# Side-chain swaps in a nanobody against a pseudaminic acid biosynthesis-associated methylase

Target, a pseudaminic acid biosynthesis-associated methylase from Halobacteria (possibly one domain of it): MTNRSKQYRYWNGEFGRRYWERHPTTVDGFDDLRTEQWGPGETQSEVMRRFVADIDRESDVLEVGCATGIQLEILSRLGFEDLFGVDFHRWALERAQRDRPALSPIEATATALPFRDGQFDLVFTNETLITVPPAKIDRVMAEIVRCSNEWIWGLEFHADEYTEIEWRGEDDLLWKTDFCERYLENHDLELVDAEVIEYRENDDLDGAFLLRKRDAT

Starting nanobody, numbered sequentially along the chain: QVQLQESGGGLVQAGESLRLSCAASGGTFSRYAMGWFRQAPGKEREFVASISLSGSRTYAMDFVKGRFTISRDNSKNTLYLQMNSLKPEDTAVYYCAAARFYYRFQKESKFDYWGQGTQVTVSS

The two are predicted to dock like this:
Amino acid sequence: MTNRSKQYRYWNGEFGRRYWERHPTTVDGFDDLRTEQWGPGETQSEVMRRFVADIDRESDVLEVGCATGIQLEILSRLGFEDLFGVDFHRWALERAQRDRPALSPIEATATALPFRDGQFDLVFTNETLITVPPAKIDRVMAEIVRCSNEWIWGLEFHADEYTEIEWRGEDDLLWKTDFCERYLENHDLELVDAEVIEYRENDDLDGAFLLRKRDAT
Amino acid sequence: QVQLQESGGGLVQAGESLRLSCAASGGTFSRYAMGWFRQAPGKEREFVASISLSGSRTYAMDFVKGRFTISRDNSKNTLYLQMNSLKPEDTAVYYCAAARFYYRFQKESKFDYWGQGTQVTVSS
Repeated sequence: MTNRSKQYRYWNGEFGRRYWERHPTTVDGFDDLRTEQWGPGETQSEVMRRFVADIDRESDVLEVGCATGIQLEILSRLGFEDLFGVDFHRWALERAQRDRPALSPIEATATALPFRDGQFDLVFTNETLITVPPAKIDRVMAEIVRCSNEWIWGLEFHADEYTEIEWRGEDDLLWKTDFCERYLENHDLELVDAEVIEYRENDDLDGAFLLRKRDAT
Repeated sequence: QVQLQESGGGLVQAGESLRLSCAASGGTFSRYAMGWFRQAPGKEREFVASISLSGSRTYAMDFVKGRFTISRDNSKNTLYLQMNSLKPEDTAVYYCAAARFYYRFQKESKFDYWGQGTQVTVSS
């Protein structure tokens, strides 16, 4: 994603800037959005809390596609202290650095993460895999699996098959599929938990899933 | 591809307890969210309770809440339903079912694999 692709140009240009200007910038704002989308009793914070409940709070955590750092702040509120993020959306990273300077956000592409094998105990994505074109998804997933020592978590738009999403009159920017199944088909991972969360007012679906690397022995 | 078989049904008196089991084979049991449904004579099959893949989350309908407990043992590929304080209204064929994901609002259509059912009869 560091080349001149449509995805790079649009997310780093005027389209991406307008998106981030409208995006909630606080945990409470994002949780309110999720309650509006998912219905009473469901928030981003609660979904994340229940999926990471048994993960050691001393874990090193990477978010791929960290945007403004809202999800990392949710984990900070849950007691995680070693929180790292990468993104290529410059506007979002500038806001993350301003609003959450304790995070260590860096600009990187998901197809070539600048980390060693197994560097993080948890690597996760939130609405990031949906921005990856199908031709690159397996390389991105391989990098996420490579960087994780144990846990992989995701919350992504869900569909049974790869489906392109037209967003604000644009195509070739967003896709949904069964990302959990794609991880499991291509990597030796244990599925620990998985939920589908239905949107209250339409047929859209989010999938949340927790995966664990098998012991090599 | 998972195959499910219920057991543990039978005839009991009101106020007694039963424990249903659902044995899974032919697939990886721990990859499924599980549920119990029941169908009384002349009625549609209705959702009773569900449990997440790991067992960390459960849900039960209000009409059985506090009386029925769903659980699972992934090492034994078995789902359970502990039914306490049984009432004649609990008389039904009970089915276990498997889904690829845990859903907050459980619908029959979300479950891809079904057992054959076990009869539970509660007499006055």

All structures and binding effects described here were predicted by computation rather than measured.

## CDR1 and CDR2

The first variant, Arg31Leu + Ser52Tyr, replaced binder residues that only grazed the target's Leu191 and Asp193, respectively. Following these swaps, predicted binding was greatly impaired relative to the starting design, which remained the parent. No reliable pose emerged. Lost charge at 31 or added bulk at 52 could have been responsible.

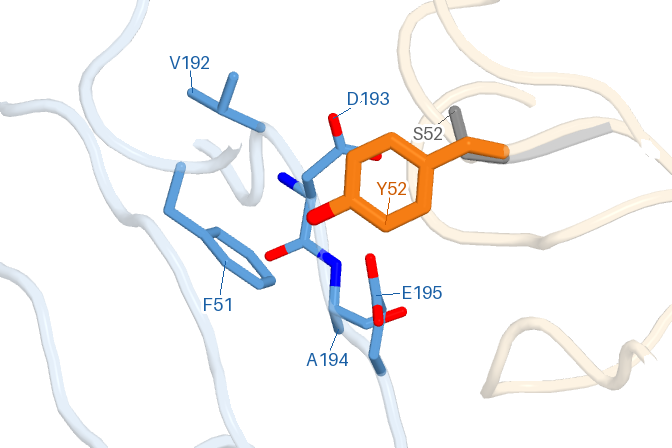
Ser52Tyr laid onto the parent's pose near target Asp193 and Glu195, with the old side chain gray, the new one orange and target residues blue. The close-ups each come from a single predicted structure, whose polar contacts are dashed; the text counts only contacts that most of the models share.

## CDR3 and the target strand around Val196

Tyr103Leu replaced a binder ring that rested against the target's Val196. Predicted affinity was lower than the parent's. Leucine still reached Val196, suggesting that a hydrophobic contact alone did not substitute for tyrosine's broad ring.

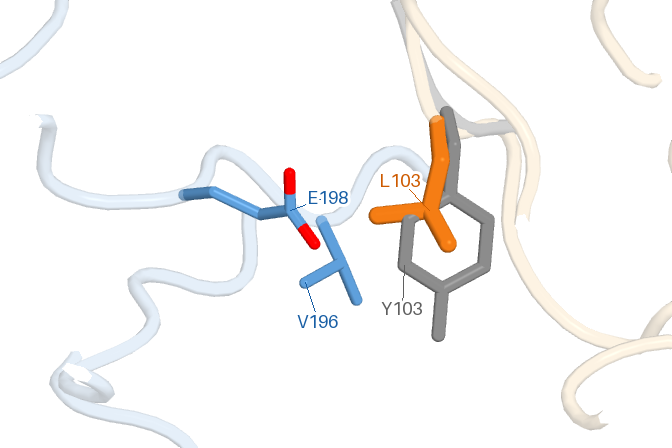
Tyr103Leu beside target Val196 and Glu198.

Tyr103Ile put a β-branched side chain in place of the same ring at the target's Val196. It made predicted binding weaker. Isoleucine held no persistent contact with the target, again suggesting that tyrosine's shape and reach mattered.

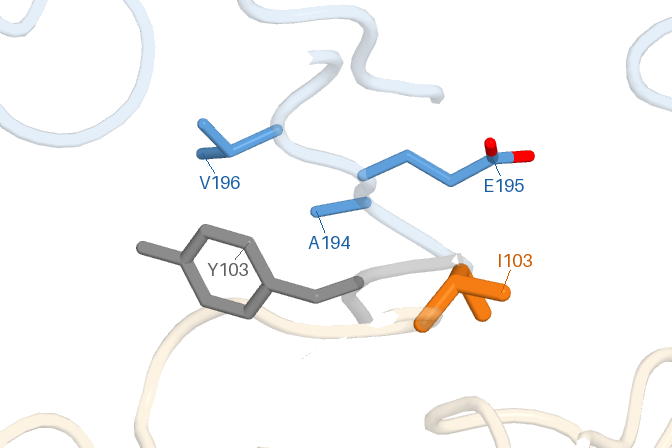
Tyr103Ile with target Ala194, Glu195 and Val196.

In Arg100Asp + Tyr102Trp, the original arginine formed salt bridges with the target's Asp178 and Glu181. The tyrosine lay against target Glu195 and made backbone-to-backbone hydrogen bonds with Ala194 and Val196. The binder's modelled hold became far looser, and its position on the target was uncertain. Aspartate probably faced repulsion from the acidic patch, although the larger tryptophan may also have disturbed the backbone pairing.

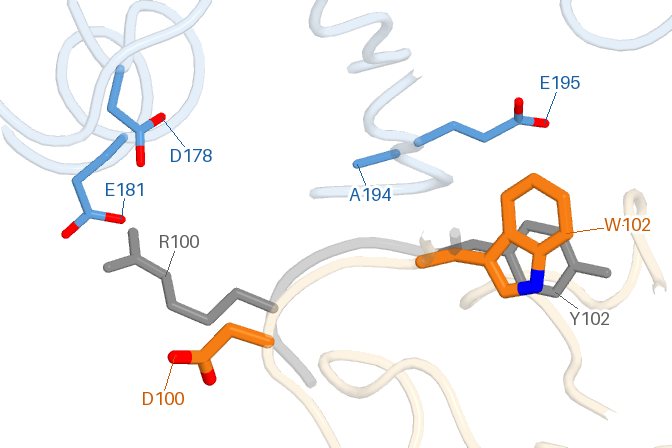
Arg100Asp + Tyr102Trp with target Asp178, Glu181, Ala194 and Glu195.

Arg57Gln + Phe101Gln removed a binder arginine that paired with the target's Glu195 while pressing against the like-charged Arg50. It also removed a ring nestled among target His158, Cys180, Ala194, Glu195 and Val196. The swaps appeared to impair binding in the prediction. Gln57 hydrogen-bonded to Arg50 but lacked the salt bridge, and Gln101 touched only Val196. Binder Arg100 also lost its salt bridges, and Tyr102 its bond to Ala194. An underfilled site at 101 may have loosened the surrounding loop.

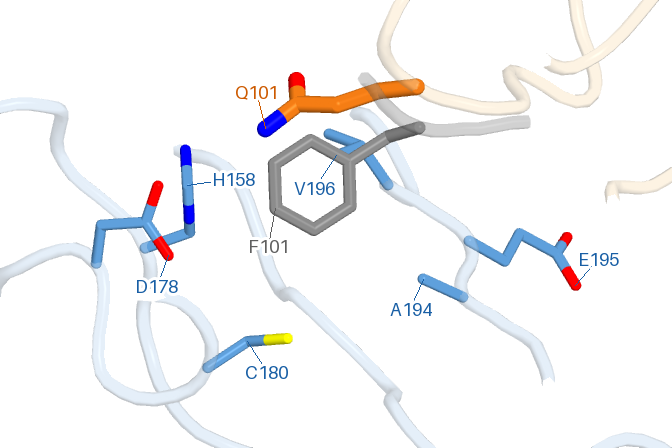
Phe101Gln among target His158, Cys180, Ala194 and Val196.

Phe101Thr + Tyr103Lys replaced that same binder phenylalanine along with the tyrosine on the target's Val196. The prediction was for far worse binding, with no dependable pose. Removing both rings probably stripped away much of the loop's nonpolar packing.

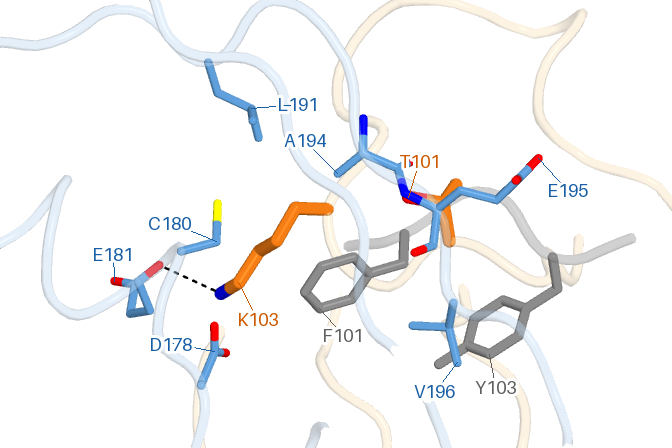
Phe101Thr + Tyr103Lys with target Cys180, Ala194, Glu195 and Val196.

Tyr102Lys changed only the binder residue that covered the target's Glu195 and paired its backbone with Ala194 and Val196. Following this swap, the complex showed greatly impaired predicted binding and could not be modelled with confidence. Lysine could in principle keep the backbone bonds and attract Glu195, so the tyrosine side chain probably helped to hold this segment in place.

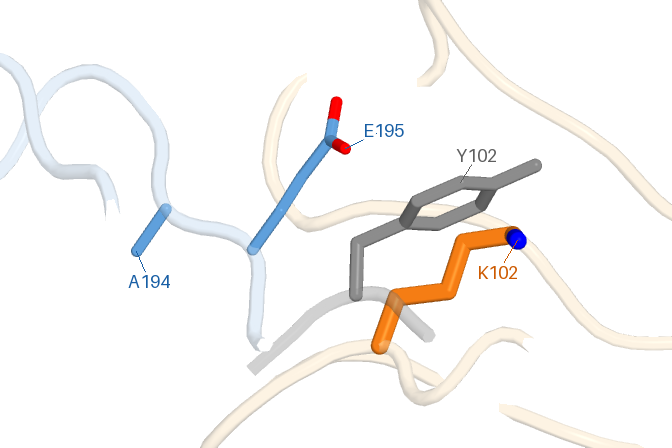
Tyr102Lys near target Ala194 and Glu195.

Phe101Tyr added a hydroxyl to the binder ring lying among the target's His158, Cys180, Ala194, Glu195 and Val196. Predicted affinity was higher, and this variant became the parent. Tyr101 retained most of the packing, giving up Glu195, and now touched and hydrogen-bonded to target Asp178. Pairing the hydroxyl with a carboxylate while keeping the ring probably explained the gain, which came despite the loss of binder Tyr102's backbone bond to Ala194.

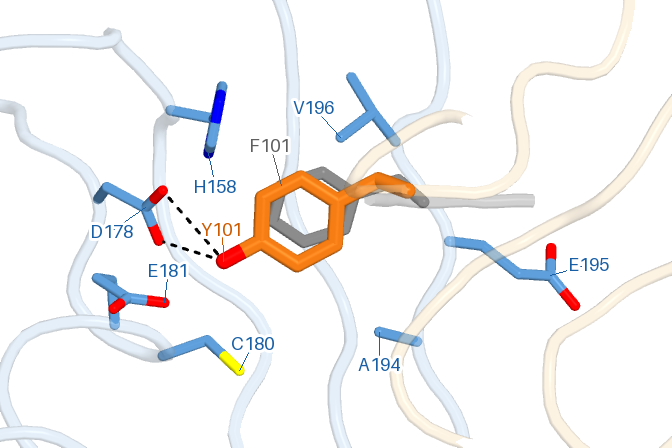
Phe101Tyr among target His158, Asp178, Cys180 and Val196.

## The binder's arginines and the target's acidic patches

Arg57Leu + Arg100Leu removed positive charge from both CDR2 and CDR3. In the new parent, Arg57 formed salt bridges with the target's Glu42 and Glu195 beside Arg50, and Arg100 paired with Asp178. The swaps made predicted binding much weaker. Leu57 merely leaned on Arg50, Leu100 had no lasting contact, and binder Tyr103 lost a contact with target Glu198. The missing salt bridges likely outweighed any relief of repulsion from Arg50.

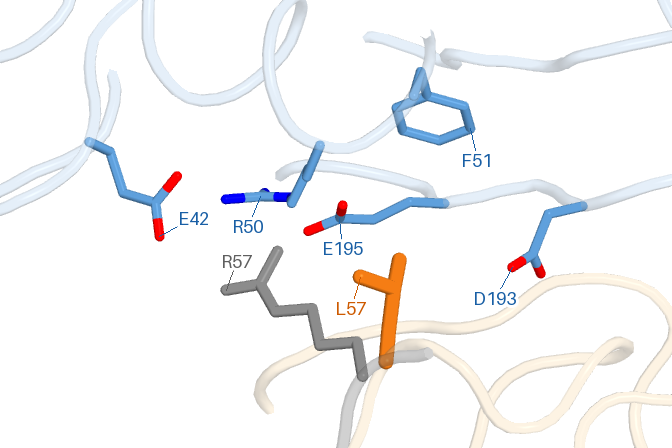
Arg57Leu near target Glu42, Arg50 and Glu195.

Arg100Lys kept the charge on the binder residue paired with the target's Asp178. The modelled hold was neither tighter nor looser, and the parent was retained. Lysine formed salt bridges with Asp178 and Glu181, suggesting that either long, positive side chain could serve here.

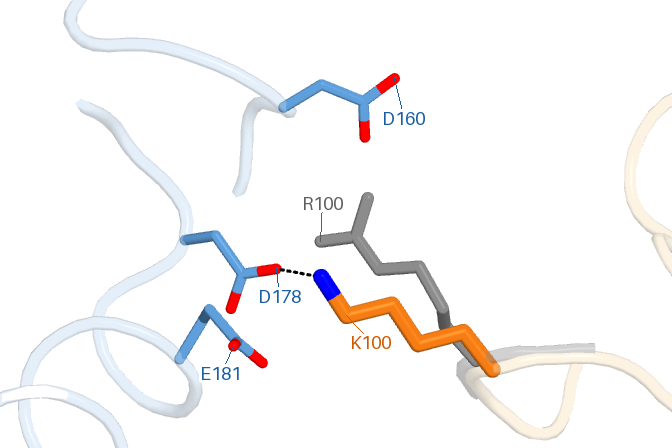
Arg100Lys near target Asp178 and Glu181.

Ser52Asn + Arg57Lys changed the serine at the fringe of the target's Asp193 and the arginine bridging Glu42 and Glu195. In the prediction, the pair appeared to impair binding. Lys57 preserved the salt bridges, and Asn52 gained a hydrogen bond to Asp193 while binder Ser56 lost its own. Binder Phe105 also settled against target Glu198. These modest exchanges did not clearly explain the decline.

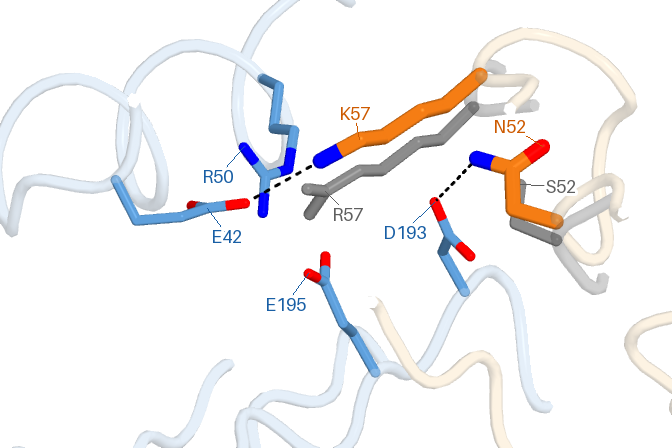
Ser52Asn + Arg57Lys with target Glu42, Arg50, Asp193 and Glu195.

Arg100His + Tyr103Gln replaced the arginine paired with the target's Asp178 and the ring lying across Val196 and Glu198. Binding was predicted to be worse. His100 made no stable contact, as might be expected of a shorter, mostly neutral side chain. Gln103 still touched Val196 and hydrogen-bonded to Glu198, but may have covered that surface less well than tyrosine.

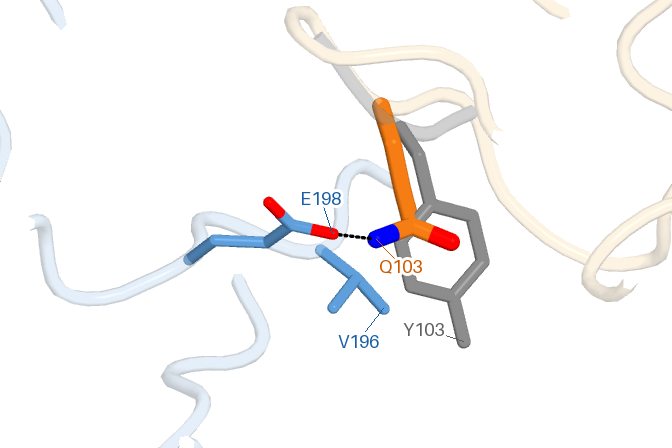
Tyr103Gln beside target Val196 and Glu198.

Arg57Pro + Arg104Gln replaced binder arginines that both formed salt bridges with the target's Glu42. Arg57 also paired with Glu195, and Arg104 hydrogen-bonded to the backbone of target Pro40. Following these swaps, predicted binding was severely impaired, and no trustworthy pose was found. Glu42 would have lost these charged partners, and proline may have distorted CDR2.

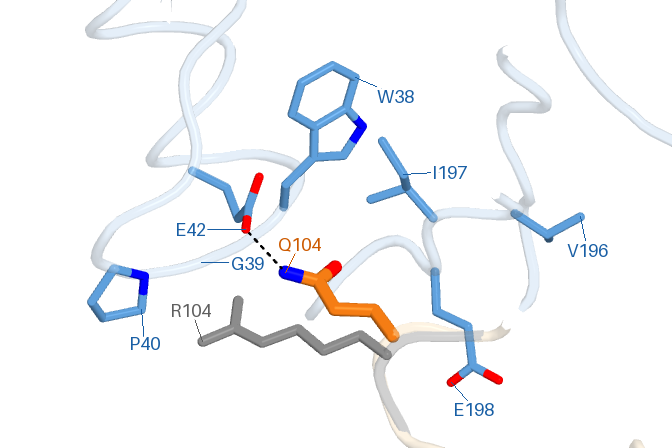
Arg104Gln near target Pro40 and Glu42.

## CDR2 at Asp193 and the flanking loops

Leu53Asn + Phe105Glu replaced a binder leucine lying on the target's Leu191 and Asp193, and a phenylalanine that just brushed Glu198. Predicted affinity was higher than the parent's, and both swaps were carried forward. Asn53 made a backbone hydrogen bond to Asp193, and binder Ser52 and Ser54 gained bonds to the same residue, although Arg104 lost its bond to Pro40. Glu105 sat near the like-charged Glu198, which offered no obvious benefit. A better-seated CDR2 may have accounted for the gain, but neither swap was tested alone.

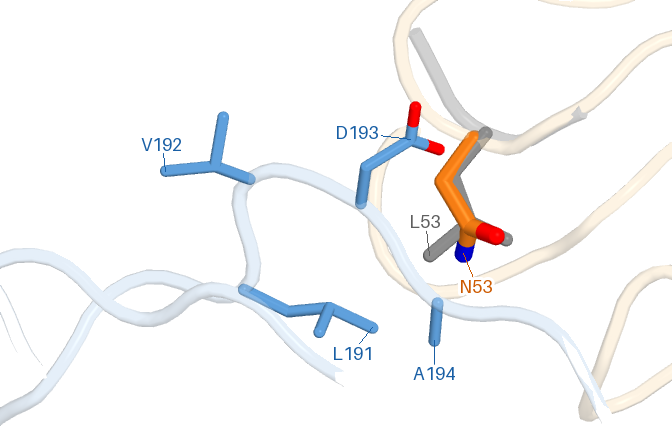
Leu53Asn beside target Leu191, Val192, Asp193 and Ala194.

Arg31Leu + Asn53Met changed an arginine that by now paired with the target's Glu181 and lay against Leu184 and Leu191, together with the asparagine bonded to Asp193. It made predicted binding far weaker. Leu31 kept only the Leu191 contact. Met53 retained the backbone bond and touched Leu191, Asp193 and Ala194, while binder Tyr102 regained its bond to Ala194. Arg31Leu had also featured in the first variant's steep decline, pointing to the lost arginine, although it was never isolated.

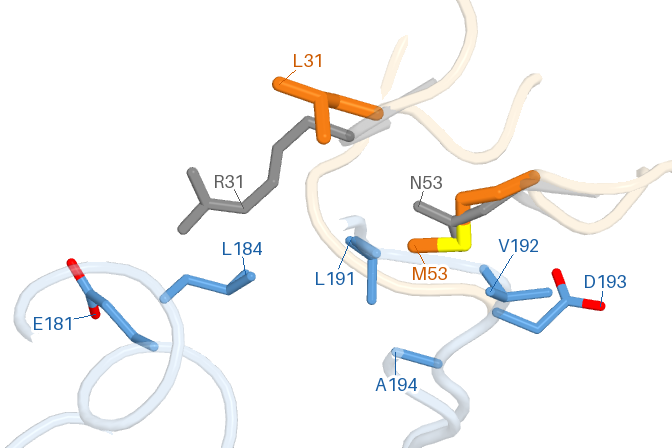
Arg31Leu + Asn53Met with target Glu181, Leu184, Leu191 and Asp193.

Ser52Val + Arg104Gly replaced the serine now hydrogen-bonded to the target's Asp193 and the arginine paired with Glu42. The modelled hold became tighter, and this variant became the parent. Val52 rested against Asp193, while Gly104 had no persistent target contact. Binder Asn53 and Tyr102 gained hydrogen bonds to the backbone of target Ala194, and Glu105 was no longer close to Glu198. Compact packing at 52 or greater freedom at 104 may have let the loops settle onto the strand, with binder Arg57 still pairing with Glu42.

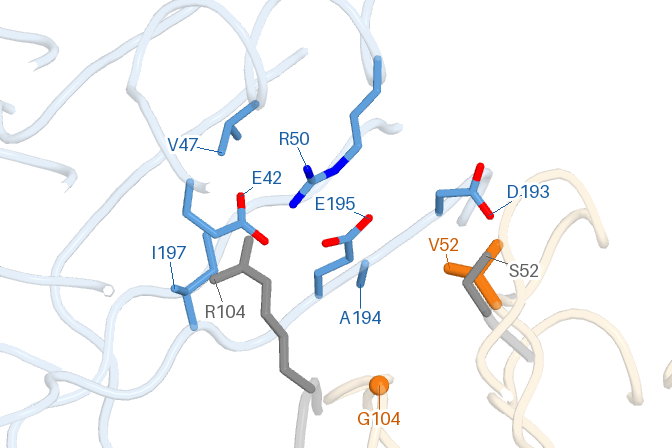
Ser52Val + Arg104Gly with target Glu42, Asp193, Ala194 and Glu195.

Arg57Trp + Tyr102Arg replaced the arginine bridging the target's Glu42 and Glu195, and the tyrosine that lay on Glu195 and paired with the backbone of Ala194 and Val196. The swaps appeared to impair predicted binding severely and left the pose unresolved. Lost salt bridges at 57 and the missing ring at 102 were both plausible causes.

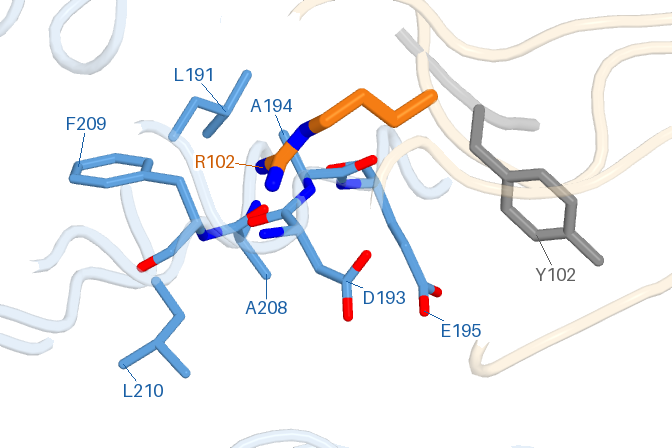
Tyr102Arg laid onto the parent's pose near target Asp193, Ala194 and Glu195.

## The interface as a whole

The best design carried Ser52Val + Leu53Asn + Phe101Tyr + Arg104Gly + Phe105Glu. It was predicted to bind far better than the starting nanobody, with a confidently modelled interface.

Final sequence: QVQLQESGGGLVQAGESLRLSCAASGGTFSRYAMGWFRQAPGKEREFVASIVNSGSRTYAMDFVKGRFTISRDNSKNTLYLQMNSLKPEDTAVYYCAAARYYYGEQKESKFDYWGQGTQVTVSS

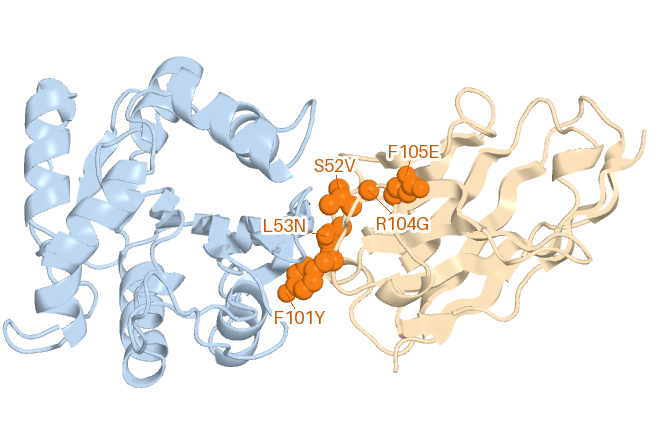
The final complex, with the target pale blue, the binder pale orange and side chains that differ from the start shown as orange spheres.

The predictions favored a binder that gripped the target strand from Leu191 to Glu198, with tyrosines at CDR3 positions 101 to 103. Tyr101 packed among target His158, Cys180, Ala194 and Val196 and hydrogen-bonded to Asp178, and it was the only improvement traced to a single swap. Tyr102 paired with the strand's backbone, and Tyr103 covered Val196 and Glu198. In CDR2, the favored arrangement was compact Val52 with polar Asn53, Ser54 and Ser56 around target Asp193.

Positive charge was favored at binder position 57, where arginine faced target Glu42 and Glu195 despite nearby Arg50, and at 100, where arginine or lysine faced Asp178 and Glu181. Arg31, over target Leu184 and Leu191, also seemed worth keeping. Positions 104 and 105 accepted glycine and glutamate, each alongside another swap.

The predictions argued against non-aromatic side chains at binder positions 101 to 103. They also disfavored removing the positive charge at 31, 57 or 100, and placing a bulky ring at 52, although that evidence came only from combined swaps.